Q: A phenylalanine lies among the strands of the target site, on an Imm1 family immunity protein from Mesorhizobium. These are the sequences.

Target: MSHPNFIVRAVIDDWHGNLLSDEEVLVPSIEVISDLVGLLNADDRTIVSLFGRNGSSLTIGGGGDRYIVFVSTPDENLWNLTSERSETEKNIVLKIGGQEGDFSTRQIIDRTLAMYAIRSFFTDGTLQPADRWEKQT

Starting 93-residue minibinder: MSKRSRYLFKFEGDRFNVIVHRKNNSTYGALVFVFPKETGQLQVFSYTIPKPDDEVTDEDLAEVILKAYEKVYGEDAKDEKEEVILEFLRRIR

A model of the two together, with the target as the first chain:
Amino acid sequence: MSHPNFIVRAVIDDWHGNLLSDEEVLVPSIEVISDLVGLLNADDRTIVSLFGRNGSSLTIGGGGDRYIVFVSTPDENLWNLTSERSETEKNIVLKIGGQEGDFSTRQIIDRTLAMYAIRSFFTDGTLQPADRWEKQT
Amino acid sequence: MSKRSRYLFKFEGDRFNVIVHRKNNSTYGALVFVFPKETGQLQVFSYTIPKPDDEVTDEDLAEVILKAYEKVYGEDAKDEKEEVILEFLRRIR
């Protein structure tokens, strides 16, 4: 007997210059999700989105051990994963959705924390570690 | 090549650039990634479109761009609605 998969779809971007395309994977395993994250290079592969059965989604963007991570919940709220890095550092430019964005160091998540959050979301859509998630207003 | 659904759409506007990420879960709508040109700081919004995915129109997606515009700028986008929809449709075709 197996549990229903919480994640029903994953999507990754694919940029060819200014031309945007995407690829989907239906009902991905955690291993497939890890491989998709490994493709992120903050250049022509810049986001992976995971869509949960309950209508929530987790998006990870970036590459090169620098990511942003956020979750959309069904009530139309957004939750951002934060790091313990100092907010006094100069902002970091990172390409997300094929666009260069300017991010505080507190928004920048390393791969270890990103994958921990992804595994928790994969299991049942929970936001772990709970004290690192901040609701966006 | 396997079947591909089109989930990501780019819109380049005068005041911001947008990526619209359709959710292929029909009751949950779209993620809207907004990059305001003044700040460069990504803002993401999630909107529910209460339609099956195969019934979501380009006008529905343009409406979520207008909602995001109002959230970012605090301005009523009603007068811009038809122009934004036409520009969006031009860009995705």
């Amino acid at each position: 007997m197996s549990h229903p998969n919480f994640i029903v779809r994953a999507v990754i971007d694919d940029w060819h210059g200014n031309l945007l395309s995407d690829e989907e994977v239906l009902v991905p395993s955690i291993e497939v999700i890890s491989d998709l994250v490994g493709l992120l290079n903050a250049d022509d592969r810049t986001i992976v989105s995971l869509f949960g059965r309950n209508g929530s989604s987790l998006t990870i963007g970036g590459g090169g051990d620098r990511y942003i991570v956020f979750v959309s919940t069904p009530d139309e709220n957004l939750w951002n994963l934060t790091s313990e890095r100092s907010e006094t550092e100069k902002n970091i430019v990172l390409k997300i959705g094929g666009q260069e964005g300017d991010f505080s160091t507190r928004q920048i998540i390393d791969r270890t924390l990103a994958m921990y959050a992804i595994r928790s979301f994969f299991t049942d859509g929970t936001l772990q570690p709970a004290d690192r998630w901040e609701k966006q207003t | 090549m396997s079947k591909r659904s089109r989930y990501l759409f780019k819109f380049e506007g005068d005041r911001f650039n947008v990526i619209v990420h359709r959710k292929n879960n029909s009751t949950y709508g779209a993620l809207v990634f907004v990059f305001p040109k003044e700040t460069g700081q990504l803002q993401v919004f999630s909107y529910t479109i209460p339609k099956p995915d195969d019934e979501v129109t380009d006008e529905d997606l343009a409406e979520v761009i207008l909602k995001a515009y109002e959230k970012v700028y605090g301005e009523d986008a009603k007068d811009e609605k038809e122009e934004v929809i036409l520009e969006f449709l031009r860009r995705i075709r």

What kind of evidence is there?

A: Every structure and binding effect here is computed, not measured.

Q: The first step is V44G, in binder strand 4. What happens?

A: Predicted affinity falls. Glycine keeps the backbone hydrogen bond to target Q136 but loses valine's packing against target F70 and L78. Binder L42 moves onto F70, apparently without making up the loss.

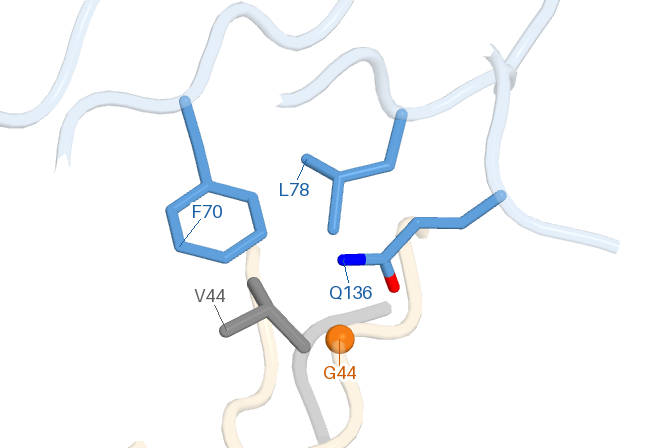
V44G near target F70, L78 and Q136, with the old side chain gray, the new orange and target residues blue. Here and below, any dashes link polar atoms that lie close in one sampled model; some don't hold up in repeat predictions, and the text doesn't count them.

Q: What about F33N, in strand 3?

A: It is a poorer predicted binder. F33 rests against target F70, and with asparagine no reliable pose emerges. A small polar amide is probably a poor partner for that ring.

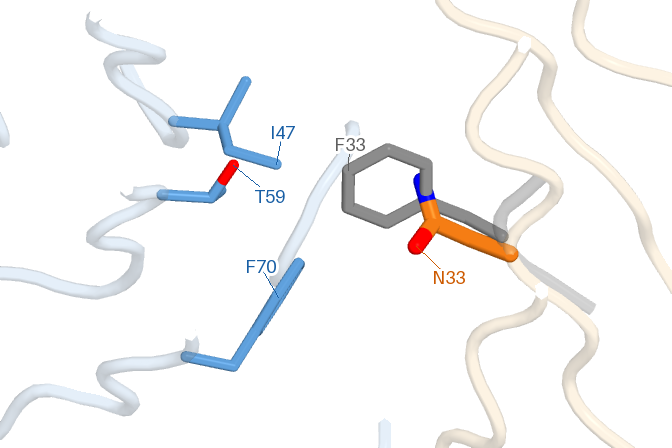
F33N with target I47, T59 and F70.

Q: And Y7V, K23R and Y47R together?

A: Predicted binding is greatly reduced. Y7 hydrogen-bonds to target R9 and E24, K23 lies on target F51 and bonds to S72, and Y47 only grazes target E76. The variant cannot be placed confidently, and no single substitution can be blamed.

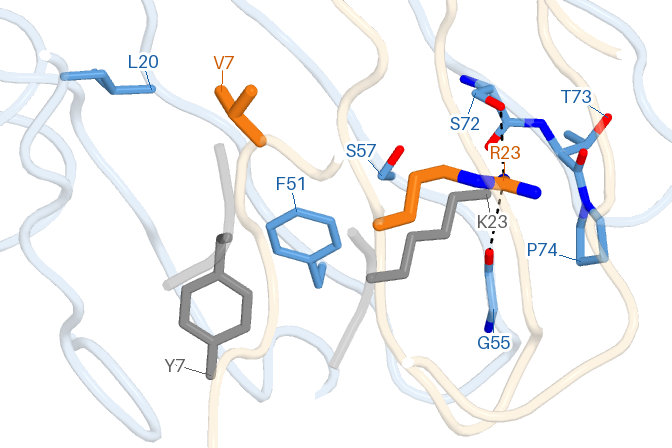
K23R and Y7V with target L20, F51, G55 and S72.

Q: How does L8R, in strand 1, fare?

A: The calculation disfavors it. Arginine forms a salt bridge with target D22 but gives up leucine's contacts with D13, L20 and I47, while binder Y7 loses its hold on D22. The new charge pair seems not to repay the lost packing.

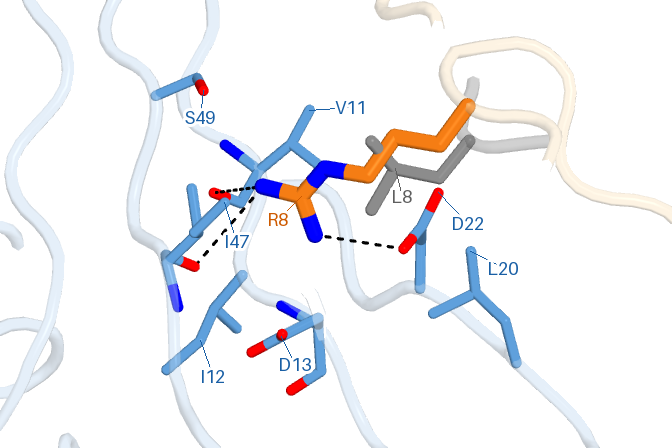
L8R with target D13, L20, D22 and I47.

Q: What follows from L8E, N24Y and L31Y?

A: Predicted affinity falls sharply. No dependable pose remains to compare with N24's packing on target R9 or L31's glancing contact with S57, T59 and S72. Glutamate might be repelled by target D13 and D22, but its effect is not isolated.

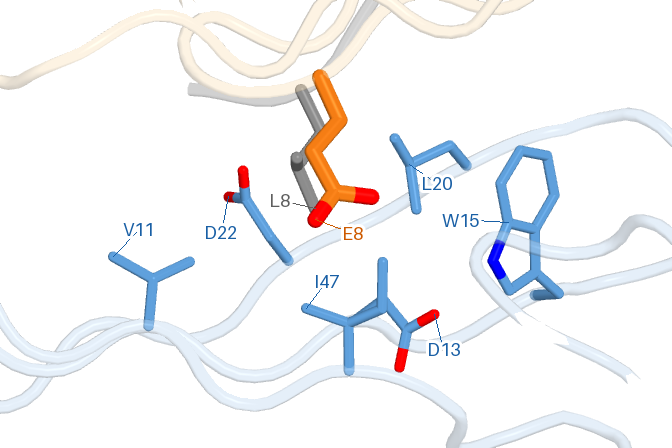
L8E with target D13, L20, D22 and I47.

Q: Next is T48R, in strand 4.

A: Predicted binding is essentially unchanged, so the starting design remains the incumbent, the best so far. Arginine replaces threonine's side-chain hydrogen bond to target E76 with packing. The backbone bond to E76 survives, which may explain the tolerance.

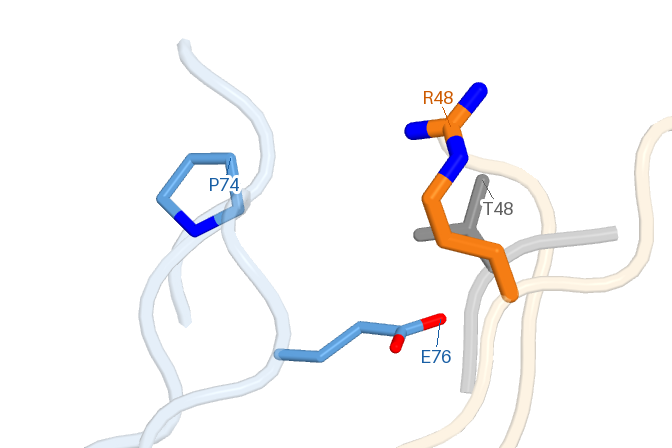
T48R with target P74 and E76.

Q: And I19M, in strand 2?

A: It is predicted to be tolerated, without displacing the incumbent. Methionine still covers target G97 and also reaches I47, while binder N24 leaves target R9. Either hydrophobic side chain seems to serve.

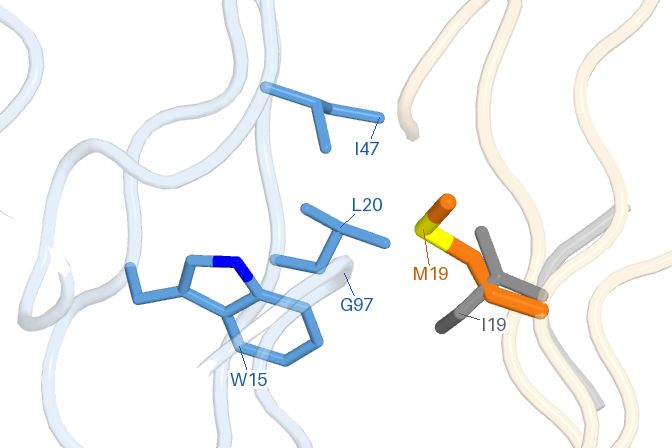
I19M with target I47 and G97.

Q: What about L8E with L31A and L42E?

A: The calculation strongly disfavors the set, and no convincing pose results. The replaced leucines include L8, against target L20 and I47, and L42, against target F103. Putting charges on those nonpolar surfaces is plausibly costly, though the individual effects are unknown.

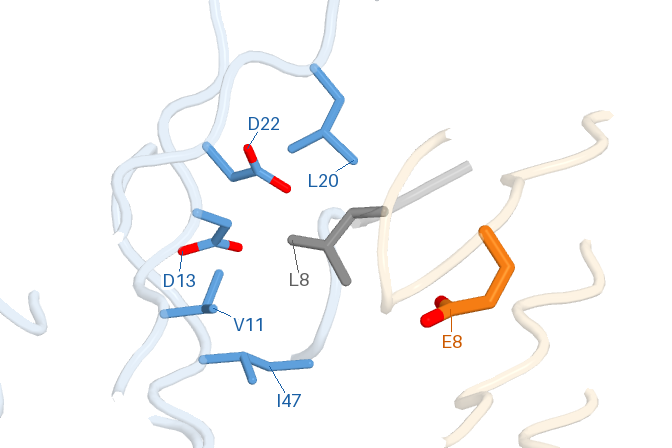
L8E with target V11, D13, L20, D22 and I47.

Q: What does V18A, in strand 2, do?

A: Predicted affinity rises, and this design becomes the incumbent. Neither valine nor alanine touches the target consistently, so the contacts do not explain the gain.

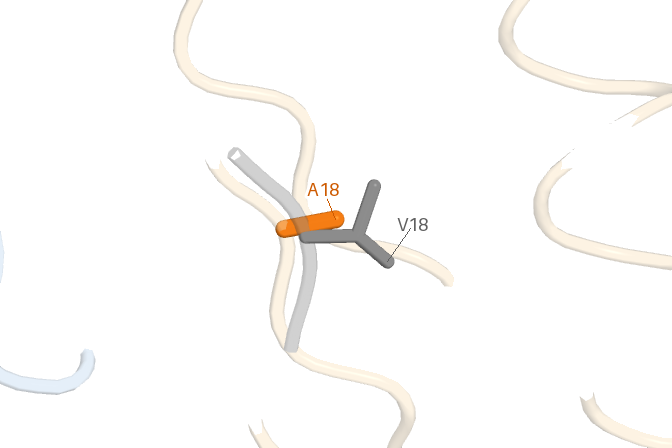
V18A, with no target residue close enough to draw.

Q: On that design, what about S2F, H21T and N24W?

A: The result is a much poorer predicted binder. Threonine loses histidine's packing on target V11, S49 and F51 and its hydrogen bond to S49. Tryptophan lies against target R9 and F51 but drops N24's backbone bond to R9, while F2 finds no lasting partner. Binder V44 also loses its bond to target Q136. The losses may outweigh the added packing.

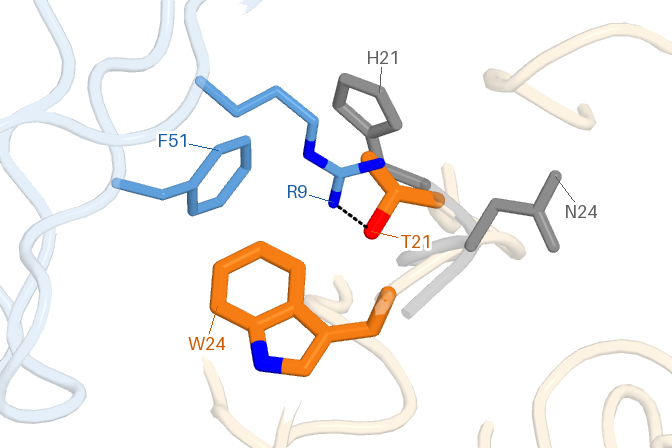
H21T and N24W with target R9 and F51, the old binder laid onto the new pose.

Q: How about N17D, in strand 2?

A: Predicted binding is reduced. Asparagine hydrogen-bonds to target Q99 and packs against it, whereas aspartate hardly reaches it. Binder L31 and L42 gain contacts with target F70 and I96, but a negative charge may suit position 17 poorly.

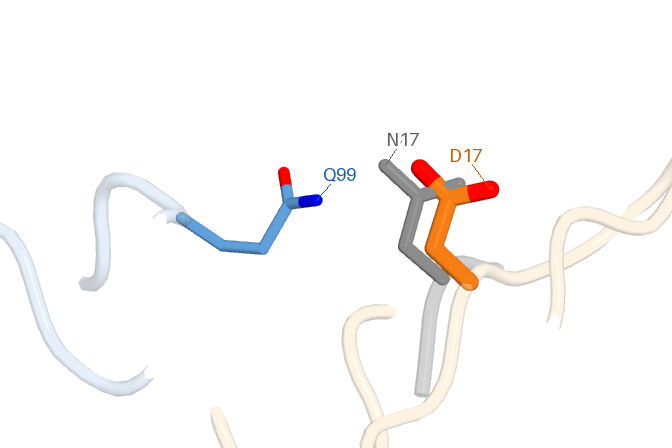
N17D with target Q99.

Q: What comes of R6V, F35V and T48L?

A: The calculation favors them, and all are carried into a new incumbent with a shifted pose. V6 keeps the backbone bond to target D22 and adds packing on V11 and F51. V35 stays on target Q99 but lets go of I96. L48 lies against target D75 and E76, keeping only the backbone bond to E76. Binder R4 gains a backbone bond to target R9, as Y7 moves from R9 to L20. Covering the nonpolar V11 and F51 may help, but the credit belongs to the set.

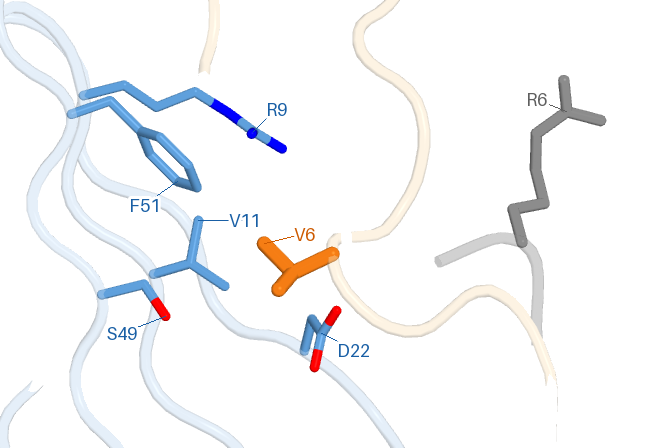
R6V with target V11, D22 and F51, the old binder laid onto the new pose.

Q: Then F45Y, Y47W and L48K, all in strand 4?

A: Together they are predicted to be very damaging. The aromatic residues remain marginal to the interface. Lysine bonds to the backbone of target P74 but loses leucine's packing on D75. Farther away, binder R4 releases target R9 and V6 leaves F51, which may matter more than the local changes.

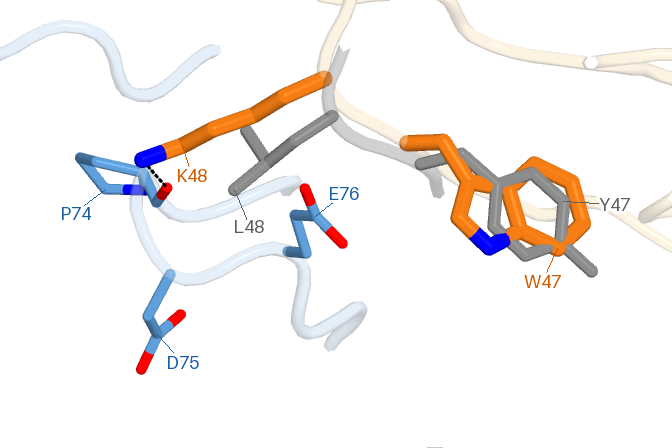
L48K and Y47W with target P74, D75 and E76.

Q: What about H21R, in strand 2?

A: Predicted affinity drops. Histidine now only brushes target I47, while arginine packs on it and forms a salt bridge with D22. However, the pose shifts, and binder R4, S5 and V6 lose contacts with target R9, D22 and V11, respectively. Arginine may be competing with that loop.

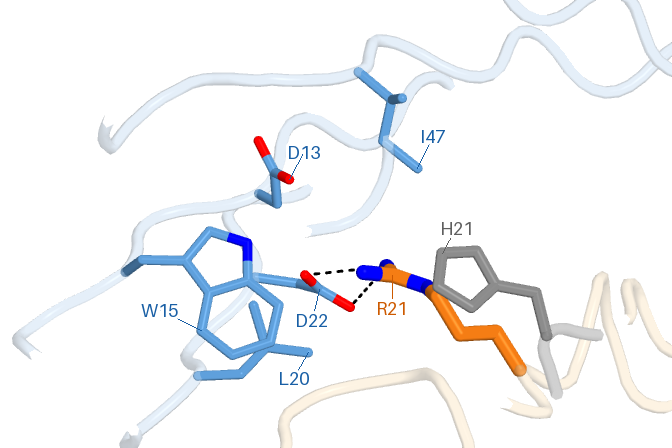
H21R with target L20, D22 and I47.

Q: What does N17D do on this incumbent?

A: Predicted binding is greatly reduced. Both side chains scarcely touch target Q99, so a lost hydrogen bond there cannot explain it. Binder R4, V6 and Y7 come away from target R9, F51 and L20. The charge is again a possible cause, though the link is unclear.

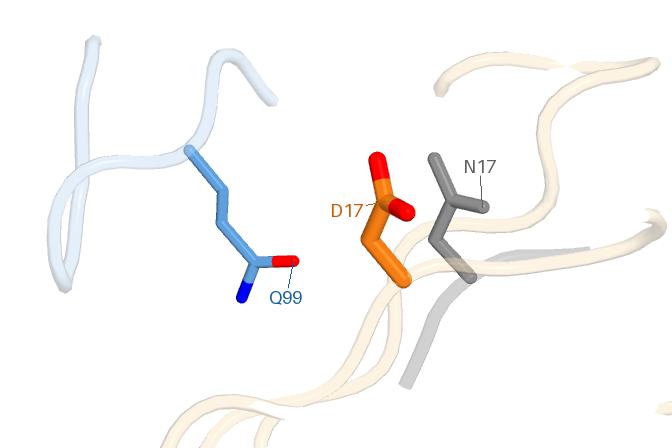
N17D beside target Q99.

Q: And S2V, near the binder's N-terminus?

A: It is strongly disfavored by the calculation. Neither residue has a steady target contact, yet the same R4, V6 and Y7 interactions disappear. The loop's placement seems sensitive, for reasons the contacts do not reveal.

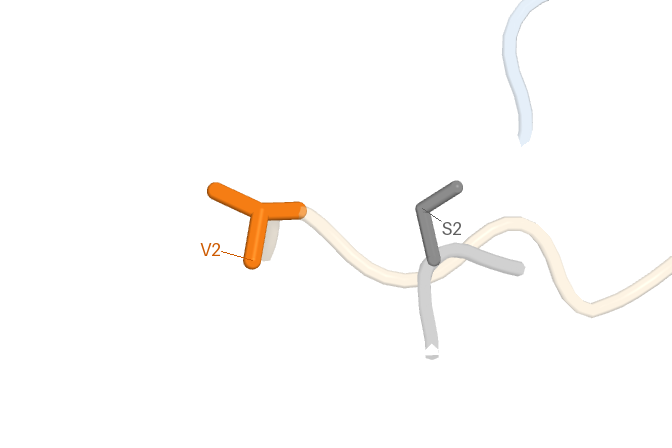
S2V, the old binder laid onto the new pose, with no target residue close enough to draw.

Q: How do L31Q, F33M and Y47Q fare?

A: Predicted affinity falls steeply, leaving no trustworthy pose. In the incumbent, L31 rests on target F70, F33 fits against I47, F70 and I96, and Y47 is peripheral. Disturbing this hydrophobic cluster is a likely cause, consistent with F33N.

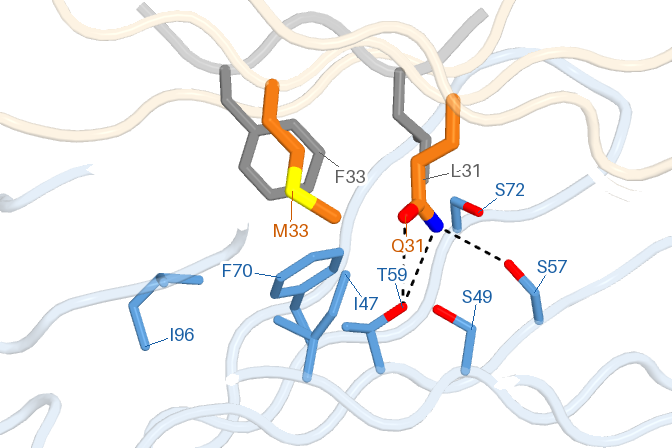
F33M and L31Q with target I47, F70 and I96.

Q: What about N17K, N24S and L48S?

A: This is a far poorer predicted binder. Lysine packs on target Q99, and S24 trades asparagine's bond to the target G55 backbone for one to R9. S48 keeps the backbone bond to target E76 but loses the packing there and on D75. Binder R4, S5 and V6 also lose contacts, and the cost cannot be apportioned.

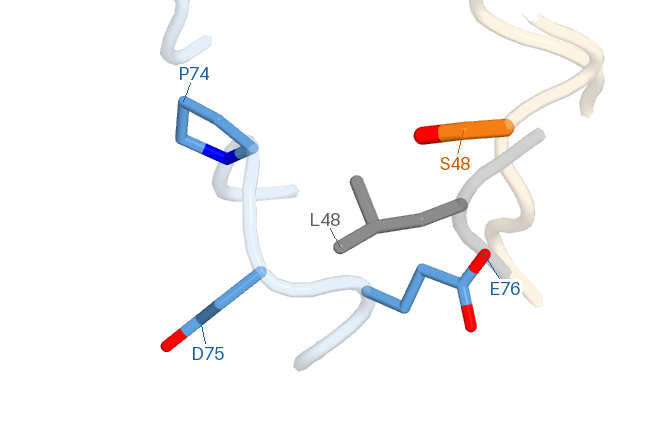
L48S with target P74, D75 and E76.

Q: And L8F?

A: Predicted binding is reduced. Leucine has no steady contact in this incumbent, while phenylalanine reaches target V11, D13, L20, D22 and I47. The pose shifts, pulling binder V6 off target V11 and F51 and R4 off R9. The ring seems to gain its contacts at its neighbors' expense.

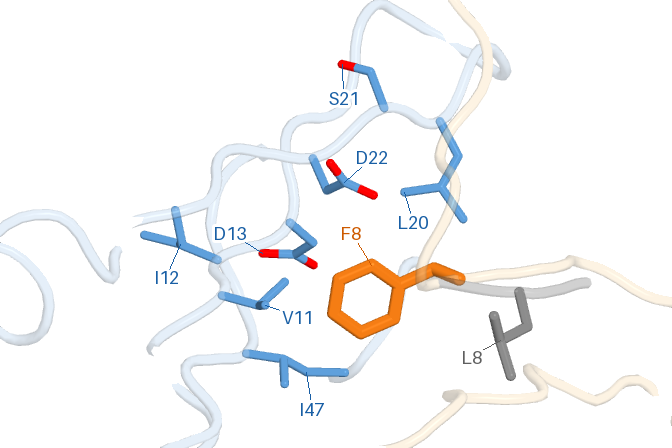
L8F with target V11, L20, D22 and I47, the old binder laid onto the new pose.

Q: Which design is best overall?

A: The one carrying R6V, V18A, F35V and T48L. It is a far better predicted binder than the start, with a confidently modelled interface.

Final design: MSKRSVYLFKFEGDRFNAIVHRKNNSTYGALVFVVPKETGQLQVFSYLIPKPDDEVTDEDLAEVILKAYEKVYGEDAKDEKEEVILEFLRRIR

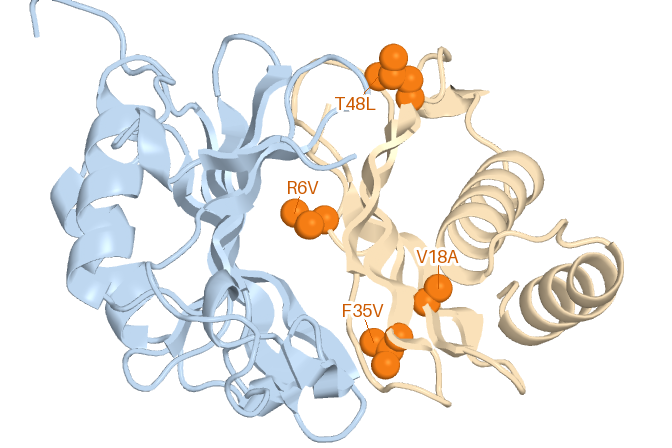
The final complex, target pale blue and binder pale orange, with side chains that differ from the start as orange spheres.

Q: What does this target want from a binder?

A: The predictions favor hydrophobic cover for target F70 and its neighbors I47, L78 and I96, supplied by binder L31, F33 and V44, with L42 on target F103. They favor an N-terminal loop that sets a small nonpolar side chain, V6, against target V11 and F51, with binder R4 and S5 bonding to target R9 and D22. Alanine is preferred to valine at binder position 18, for unexplained reasons.

Around the edges, binder G40, L42, V44 and L48 make backbone bonds to target D102, Q136 and E76, while the polar K23 and S46 bond to target S72. Position 19 accepts methionine and position 48 arginine, at least in the starting design.

The predictions argue against glycine at binder position 44, asparagine at 33, aspartate at 17, valine at 2, arginine at 8 or 21, and phenylalanine at 8. New salt bridges or extra packing are not favored here when they displace the N-terminal loop's contacts.